# Fitting a helical minibinder to an IPExxxVDY family protein

A surface of strands and loops poses a mixed chemical problem for a helical binder. Its hydrophobic side chains need covering, while the charges and backbone groups among them need partners to replace displaced water. Here that surface belonged to an IPExxxVDY family protein from Bacteroidota, possibly a single domain, and the minibinder had 92 residues. All structures and effects on binding were computed, not measured.

Target: MAKTVLRLDDSDKFDFILIGIVCFHNDYRICREINISLDIKMVRMNDFDVFNNKRMETQGFAFFQYLSKEFDEFCLVANKNPKGILIPEQKQMDYFLMIRQGQHQYDSDELVHQLKNTNTVLGAYKLDVTQLKSKENLVF

Starting binder: SLEREIREAEIALRKLELFYKYLERRDLQYSELEEIYEEEYEEASEEDAEEIEEKLEYARRKLEEIRAAIAETEEAMREIREELERLRREAQ

Folding the sequences together gives this model.
């Protein structure tokens, strides 16, 4: 009934780069290192909330965001919290970085390379959002 | 069943409430950018004014879309709340 409201613009809904990150450090540390590596300014936001149908409860995940003056958007979200996993089919990932292009173009392979050379990052992997079973949780 | 219909409506309402919070965040972000570009436009040289005006127009268009989506989401939440009242009365 109301699910179509959550998909108001299908052309833009998943038109972003998604990178899975393996990192054993806390969210503030990885956020700072990514900011340095990519020369961006993500800051902590209110949690990234998703509703779990089975538990009938909202689950909040750590969330950082930067929207540039050129309308480029960067979001870092934790995949895990004490109550659950944001994207269970990718439970090996500790964080996701989302990039929505504004006026600048970004190359996902180059971004993965930069992230692999970022302090604290053990691994970085380009993901195809359309192949994720839990993609409806990724409303940035 | 009636219980299942109530549960489905409750889930839908909770998801719309989260989407509403998302839209409010987007509104705030683009409102802040609009303010920045309004100030920059007032200070702009003739050489820079066109580029700044394009950015300002983009931010305003996004705000219009966001605010339309907010209104749609508010209406959808109202409709579900009314349906929940109806279903709960029937279940008594």
């Amino acid at each position: 009934m109301a699910k179509t409201v959550l998909r108001l613009d299908d052309s833009d809904k998943f038109d972003f780069i998604l990178i899975g990150i393996v990192c054993f450090h806390n969210d503030y540390r990885i956020c700072r290192e990514i900011n340095i590596s990519l020369d961006i300014k993500m800051v902590r936001m209110n949690d990234f909330d998703v509703f779990n149908n089975k538990r009938m409860e909202t689950q909040g995940f750590a969330f950082f965001q930067y929207l540039s003056k050129e309308f480029d958007e960067f979001c870092l979200v934790a995949n895990k919290n004490p109550k659950g996993i944001l994207i269970p089919e990718q439970k090996q990932m500790d964080y996701f970085l989302m990039i929505r292009q504004g006026q600048h173009q970004y190359d996902s392979d180059e971004l993965v390379h930069q992230l692999k050379n970022t302090n604290t990052v053990l691994g970085a992997y380009k993901l195809d959002v359309t192949q994720l079973k839990s993609k409806e949780n990724l409303v940035f | 069943s009636l219980e299942r219909e109530i549960r489905e409506a409750e889930i839908a309402l909770r998801k719309l409430e989260l989407f509403y919070k998302y839209l409010e965040r987007r509104d705030l972000q683009y409102s802040e950018l609009e303010e920045i570009y309004e100030e920059e436009y007032e200070e702009a040289s003739e050489e820079d004014a066109e580029e700044i005006e394009e950015k300002l127009e983009y931010a305003r268009r996004k705000l219009e879309e966001i605010r339309a989506a907010i209104a749609e989401t508010e209406e959808a939440m109202r409709e579900i709340r009314e349906e929940l009242e109806r279903l709960r009365r029937e279940a008594q």

The binder's first helix ran from target Phe51 to target Lys69, while its second helped surround target Phe71. Each variant added two substitutions to the best design so far and was compared with it. Residues belong to the binder unless marked as the target's.

## Arginine 7 to glutamate, lysine 55 to valine

The short version for this pair: likely much worse binding. Early in helix 1, Glu7 still touched target Met56 but lost arginine's hydrogen bond to the backbone of target Asn53. In helix 2, Val55 rested against target Phe71 as lysine had. Either the charge reversal or the branched valine, a poorer helix former, may have mattered.

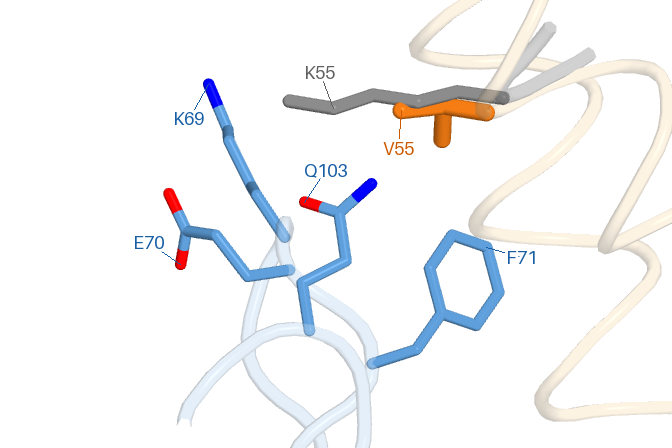
Lysine 55 to valine near target Phe71 and Gln103, with the old side chain gray, the new one orange and target residues blue. Each close-up shows one of several predicted models, with close polar atoms joined by dashes; the description keeps to bonds found in a majority of the models.

## Glutamine 29 to arginine, glutamate 40 to serine

These helix 1 substitutions weakened predicted binding. Arg29 leaned on target Leu67 instead of hydrogen bonding to target Gln65, and the short Ser40 gave up the salt bridge to target Lys69. Both losses were plausible causes.

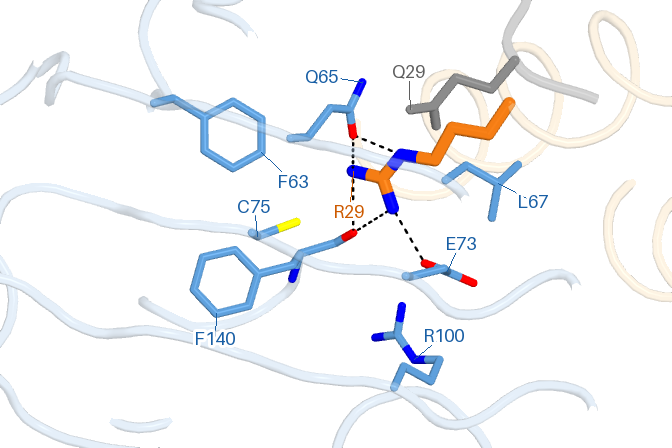
Glutamine 29 to arginine near target Gln65 and Leu67.

## Arginine 25 to glutamine, alanine 59 to lysine

Against the target, this variant marked a large predicted regression. Arg25 had lain across target Met45 and Phe63 and hydrogen bonded to target Gln65; glutamine only grazed that patch. In helix 2, Lys59 stayed against target Phe71 and reached the backbone of target Lys69. The binder shifted and Tyr37 lost its hold on both, suggesting that lysine crowded it.

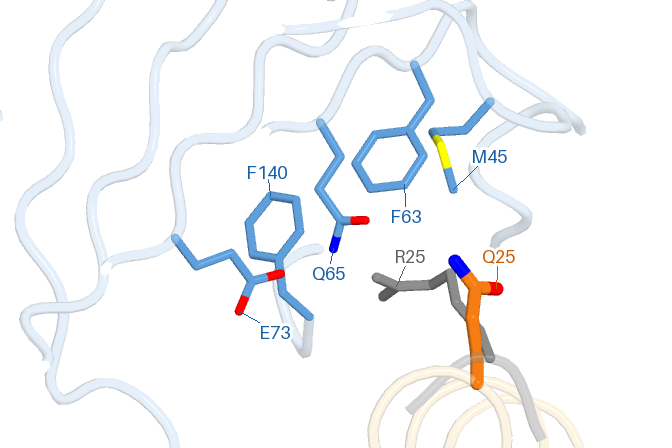
Arginine 25 to glutamine near target Met45, Phe63 and Gln65.

## Tyrosine 22 to phenylalanine, glutamine 29 to tyrosine

For this variant, the expected strength of binding shrank sharply. Without a hydroxyl, Phe22 touched target Phe140 but no longer hydrogen bonded to its backbone. Tyr29 traded the bond to target Gln65 for contact with target Leu67, Phe71 and the Ser68 backbone. The binder moved, and the new contacts apparently did not compensate.

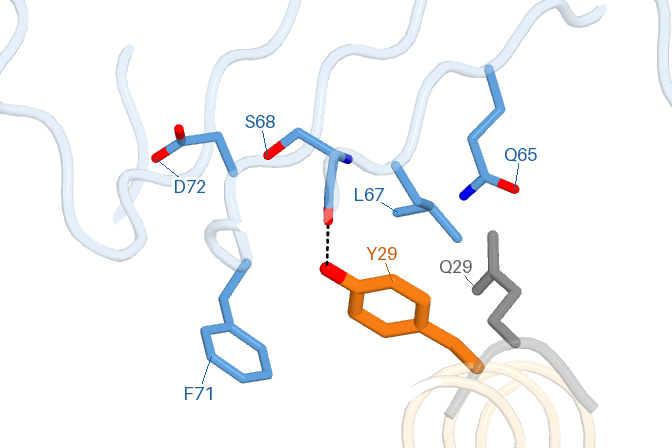
Glutamine 29 to tyrosine near target Gln65, Leu67, Ser68 and Phe71.

## Isoleucine 36 to glutamine, glutamate 40 to tyrosine

The short version here: likely no change in binding. Late in helix 1, position 36 only brushed target Lys69 with either side chain. Tyr40 replaced the salt bridge to that lysine with a hydrogen bond, suggesting that a neutral partner could serve. The starting design remained the best so far.

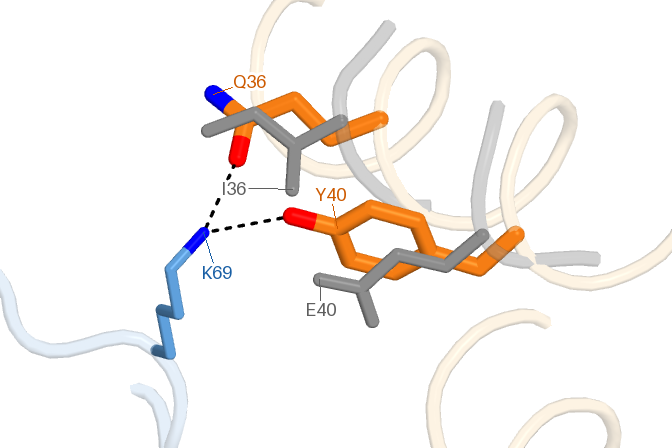
Isoleucine 36 to glutamine and glutamate 40 to tyrosine beside target Lys69.

## Tyrosine 37 to glutamate, isoleucine 80 to valine

This pair weakened modelled binding. Tyr37 had covered target Lys69 and Phe71 and hydrogen bonded to the lysine's backbone; glutamate hardly reached the lysine despite its opposite charge. Position 80, in helix 2, stayed marginal beside target Ala2, so the missing ring was the likelier cause.

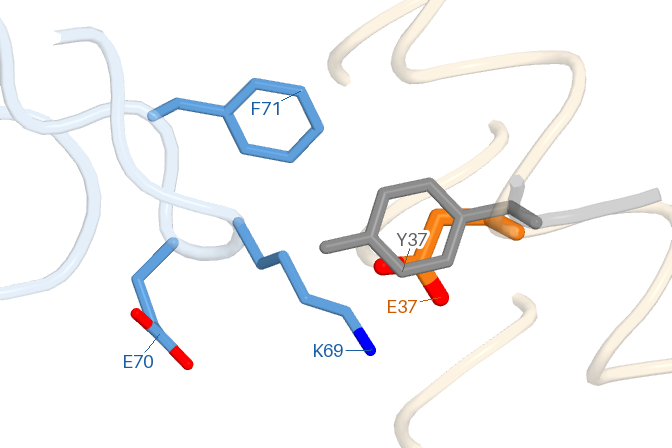
Tyrosine 37 to glutamate near target Lys69, Glu70 and Phe71.

## Arginine 7 to aspartate, alanine 59 to valine

This variant was predicted to hold level with the best design so far. Asp7 let go of target Asn53 and Met56, while Val59 preserved the nonpolar contact with target Phe71. Arg7 therefore looked dispensable, which cast suspicion on Val55 in the first variant without proving it responsible.

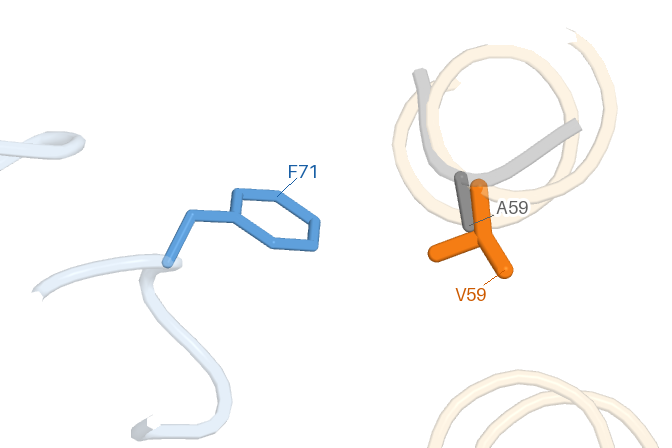
Alanine 59 to valine beside target Phe71.

## Leucine 18 to isoleucine, tyrosine 30 to histidine

With these helix 1 substitutions, the predicted strength of binding grew. Ile18 still lay on target Asp49, Val50 and Phe51, though it lost target Thr58, and the smaller His30 ring kept tyrosine's contacts with target Leu67 and Phe71. Nearby, Tyr22 gained contact with target Phe48 and hydrogen bonds to the backbone of target Asp47 and Asp49. The helix may have seated better along this strand, although neither substitution could take sole credit. Both were carried forward.

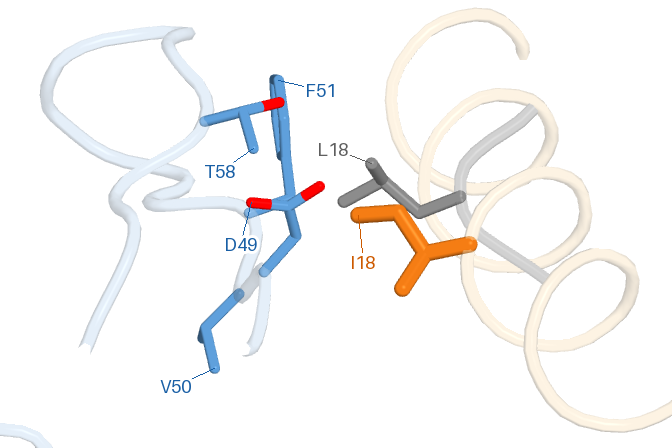
Leucine 18 to isoleucine near target Asp49, Val50, Phe51 and Thr58.

## Arginine 25 to methionine, glutamate 40 to alanine

The short version for these substitutions: likely far worse binding. The binder could no longer be placed reliably. Arg25 had by now formed a salt bridge with target Glu73, and Glu40 had one with target Lys69. Nonpolar replacements could supply neither, which perhaps explained the drop.

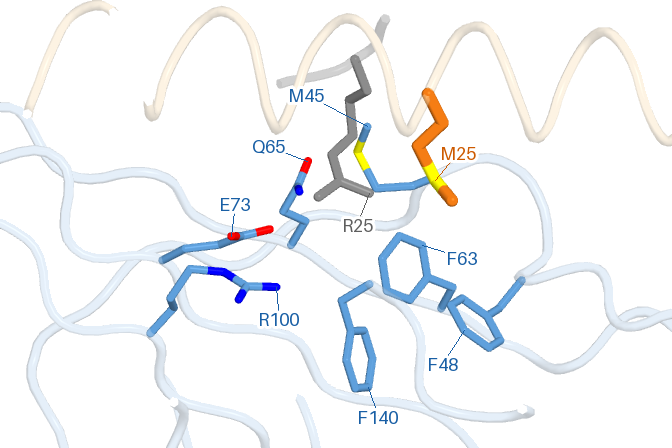
Arginine 25 to methionine near target Gln65, Glu73 and Arg100.

## Isoleucine 18 to lysine, glutamate 40 to valine

This pair greatly weakened predicted binding and left the binder's position uncertain. Lysine brought a charge to where Ile18 had covered target Val50 and Phe51, probably a poor match even with target Asp49 nearby. Valine also removed a polar partner for target Lys69.

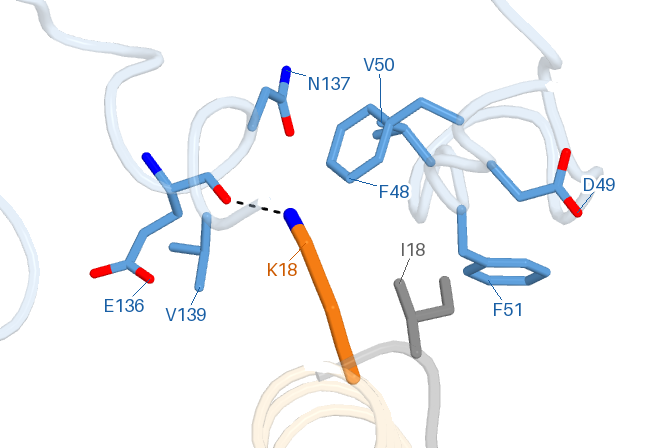
Isoleucine 18 to lysine near target Asp49, Val50 and Phe51.

## Glutamate 10 to leucine, isoleucine 80 to leucine

In the prediction, this variant neither gained nor lost ground. Leu10, in helix 1, turned a glancing contact with target Met56 into closer packing, while Leu80 lost isoleucine's contact with target Met1. These peripheral changes may have been minor or may have cancelled.

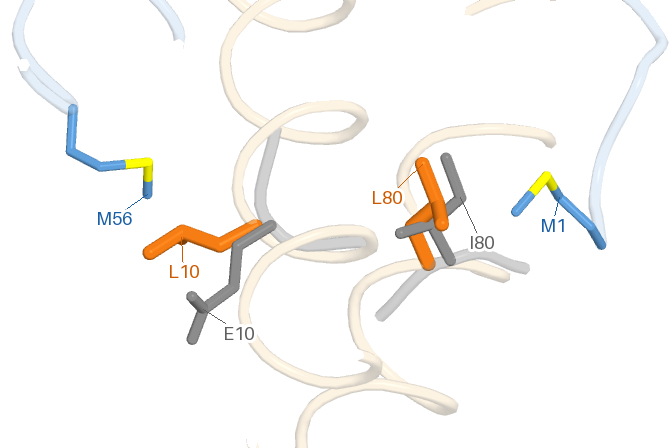
Glutamate 10 to leucine and isoleucine 80 to leucine, with target Met56 and Met1.

## Lysine 15 to tyrosine, alanine 76 to aspartate

For this variant, the computed strength of binding shrank. Lys15, in helix 1, had both lain against target Phe51 and hydrogen bonded to target Asn53; tyrosine kept only the packing. Position 76 made no lasting target contact either way, pointing toward the lost bond, though aspartate could also have destabilized helix 2.

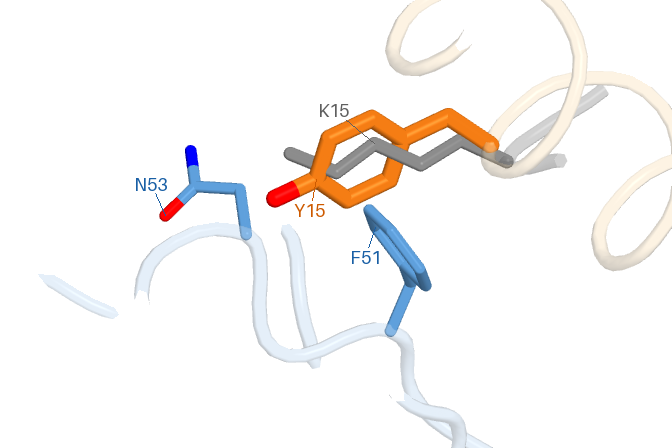
Lysine 15 to tyrosine near target Phe51 and Asn53.

## Leucine 33 to alanine, glutamate 79 to leucine

The short version for this variant: likely much worse binding. No dependable arrangement of the complex emerged. Leu33, in helix 1, had nestled among target Leu67, Lys69 and Phe71, a space alanine was probably too small to fill. Glu79, in helix 2, had merely skimmed target Met1, making it the weaker suspect.

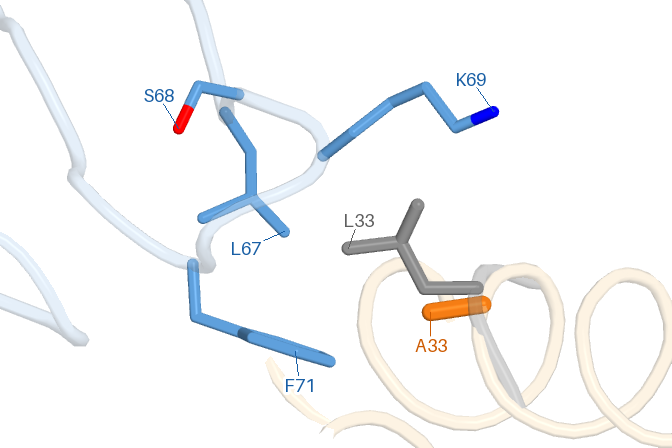
Leucine 33 to alanine near target Leu67, Lys69 and Phe71, with the variant laid onto the earlier design's pose.

## Glutamine 29 to phenylalanine, glutamate 40 to glutamine

These substitutions sharply weakened expected binding. Phe29 touched target Leu67 and Glu73 but could not hydrogen bond to target Gln65. Gln40 left target Lys69 and only brushed target Gln103, and the binder shifted. Once more, a larger residue at 29 accompanied a decline, though never on its own.

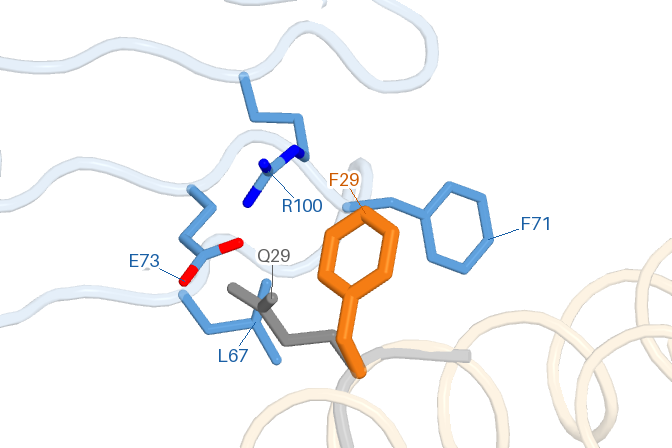
Glutamine 29 to phenylalanine near target Leu67 and Glu73, with the old binder laid onto the new pose.

## Tyrosine 22 to lysine, glutamate 79 to alanine

This variant was a predicted improvement on the best design so far. Lys22 kept tyrosine's contacts with target Phe48 and Phe140 and its bond to the target Asp49 backbone, while exchanging the backbone of target Asp47 for that of target Val139. Arg25 gained a bond to the target Phe140 backbone. Lysine plausibly suited this spot because its hydrocarbon stem could lie against rings while its amine reached carbonyls. Ala79 had no stable target contact but may have favored the helix. Both substitutions were kept.

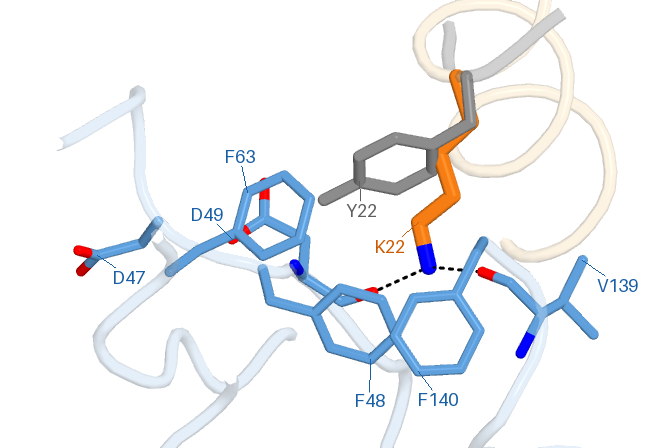
Tyrosine 22 to lysine among target Phe48, Asp49, Val139 and Phe140.

## Glutamate 8 to lysine, tyrosine 58 to phenylalanine

For this pair, the predicted strength of binding persisted. Position 8, in helix 1, stayed clear of the target. In helix 2, Phe58 still met target Phe71, Gly102 and Gln103 but lost the hydrogen bond to the glycine's backbone, suggesting that the hydroxyl contributed little.

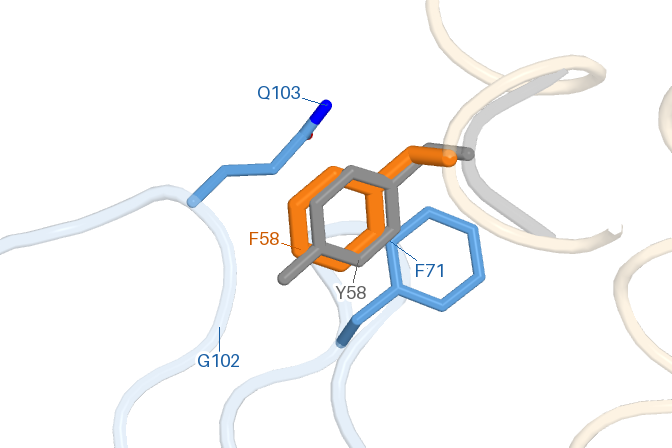
Tyrosine 58 to phenylalanine near target Phe71, Gly102 and Gln103.

## Arginine 14 to histidine, tyrosine 58 to phenylalanine

The short version for this combination: likely unchanged binding. His14, in helix 1, stayed on target Phe51 but dropped arginine's hydrogen bond to target Thr58. Phe58 again kept its packing without the hydroxyl. Glu40's salt bridge to target Lys69 also vanished, so it seemed not to be essential in every setting.

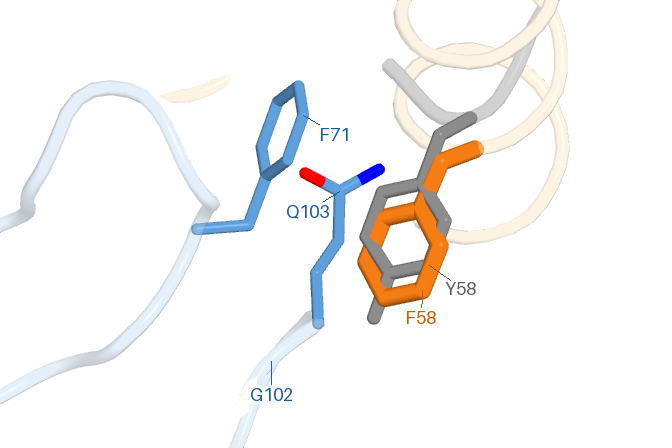
Tyrosine 58 to phenylalanine beside target Phe71, Gly102 and Gln103.

## Arginine 14 to histidine, arginine 25 to asparagine

This pair had no appreciable effect on predicted binding. His14 again held target Phe51. Asn25 surrendered arginine's contacts with target Met45, Phe63, Glu73 and Phe140, but hydrogen bonded to target Gln65 and removed a positive charge near target Arg100. Arg26 took over the salt bridge to target Glu73, possibly explaining why this replacement was tolerated.

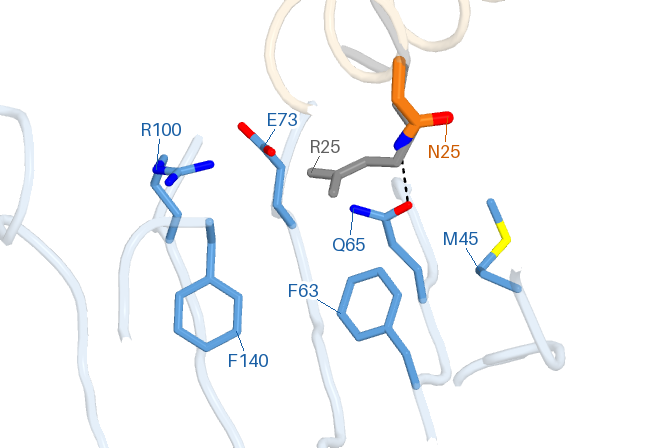
Arginine 25 to asparagine near target Gln65, Glu73 and Arg100.

## The best design and what this target wants

The best design carried leucine 18 to isoleucine, tyrosine 22 to lysine, tyrosine 30 to histidine and glutamate 79 to alanine. Its interface was modelled with confidence, and it was predicted to bind far better than the start.

Final binder: SLEREIREAEIALRKLEIFYKKLERRDLQHSELEEIYEEEYEEASEEDAEEIEEKLEYARRKLEEIRAAIAETEEAMRAIREELERLRREAQ

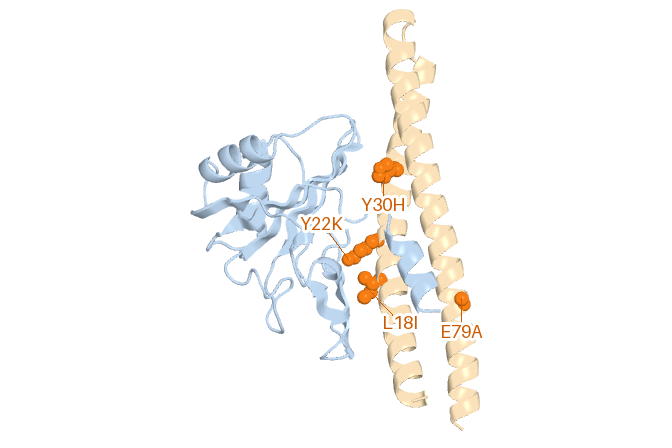
The final complex, with the target pale blue, the binder pale orange and side chains that differ from the start as orange spheres.

Because substitutions came in pairs, each positional preference remained an inference. Around target Phe51, the predictions favored hydrophobic isoleucine at 18 and a lysine at 15 that also reached target Asn53. At 22 they favored a long side chain with a hydrogen bond donor, able to meet both target aromatic rings and backbone.

Around target Leu67, Lys69 and Phe71, they favored histidine at 30, leucine at 33, tyrosine at 37, an aromatic ring at 58 and a small residue at 59. Polar partners seemed useful too: glutamine at 29 for target Gln65, arginine or asparagine at 25, and glutamate or tyrosine at 40 for target Lys69.

The changes to avoid, on these predictions, were a charge at 18, extra bulk at 29, shorter side chains at 33 or 37, a small nonpolar residue at 40 and lysine at 59.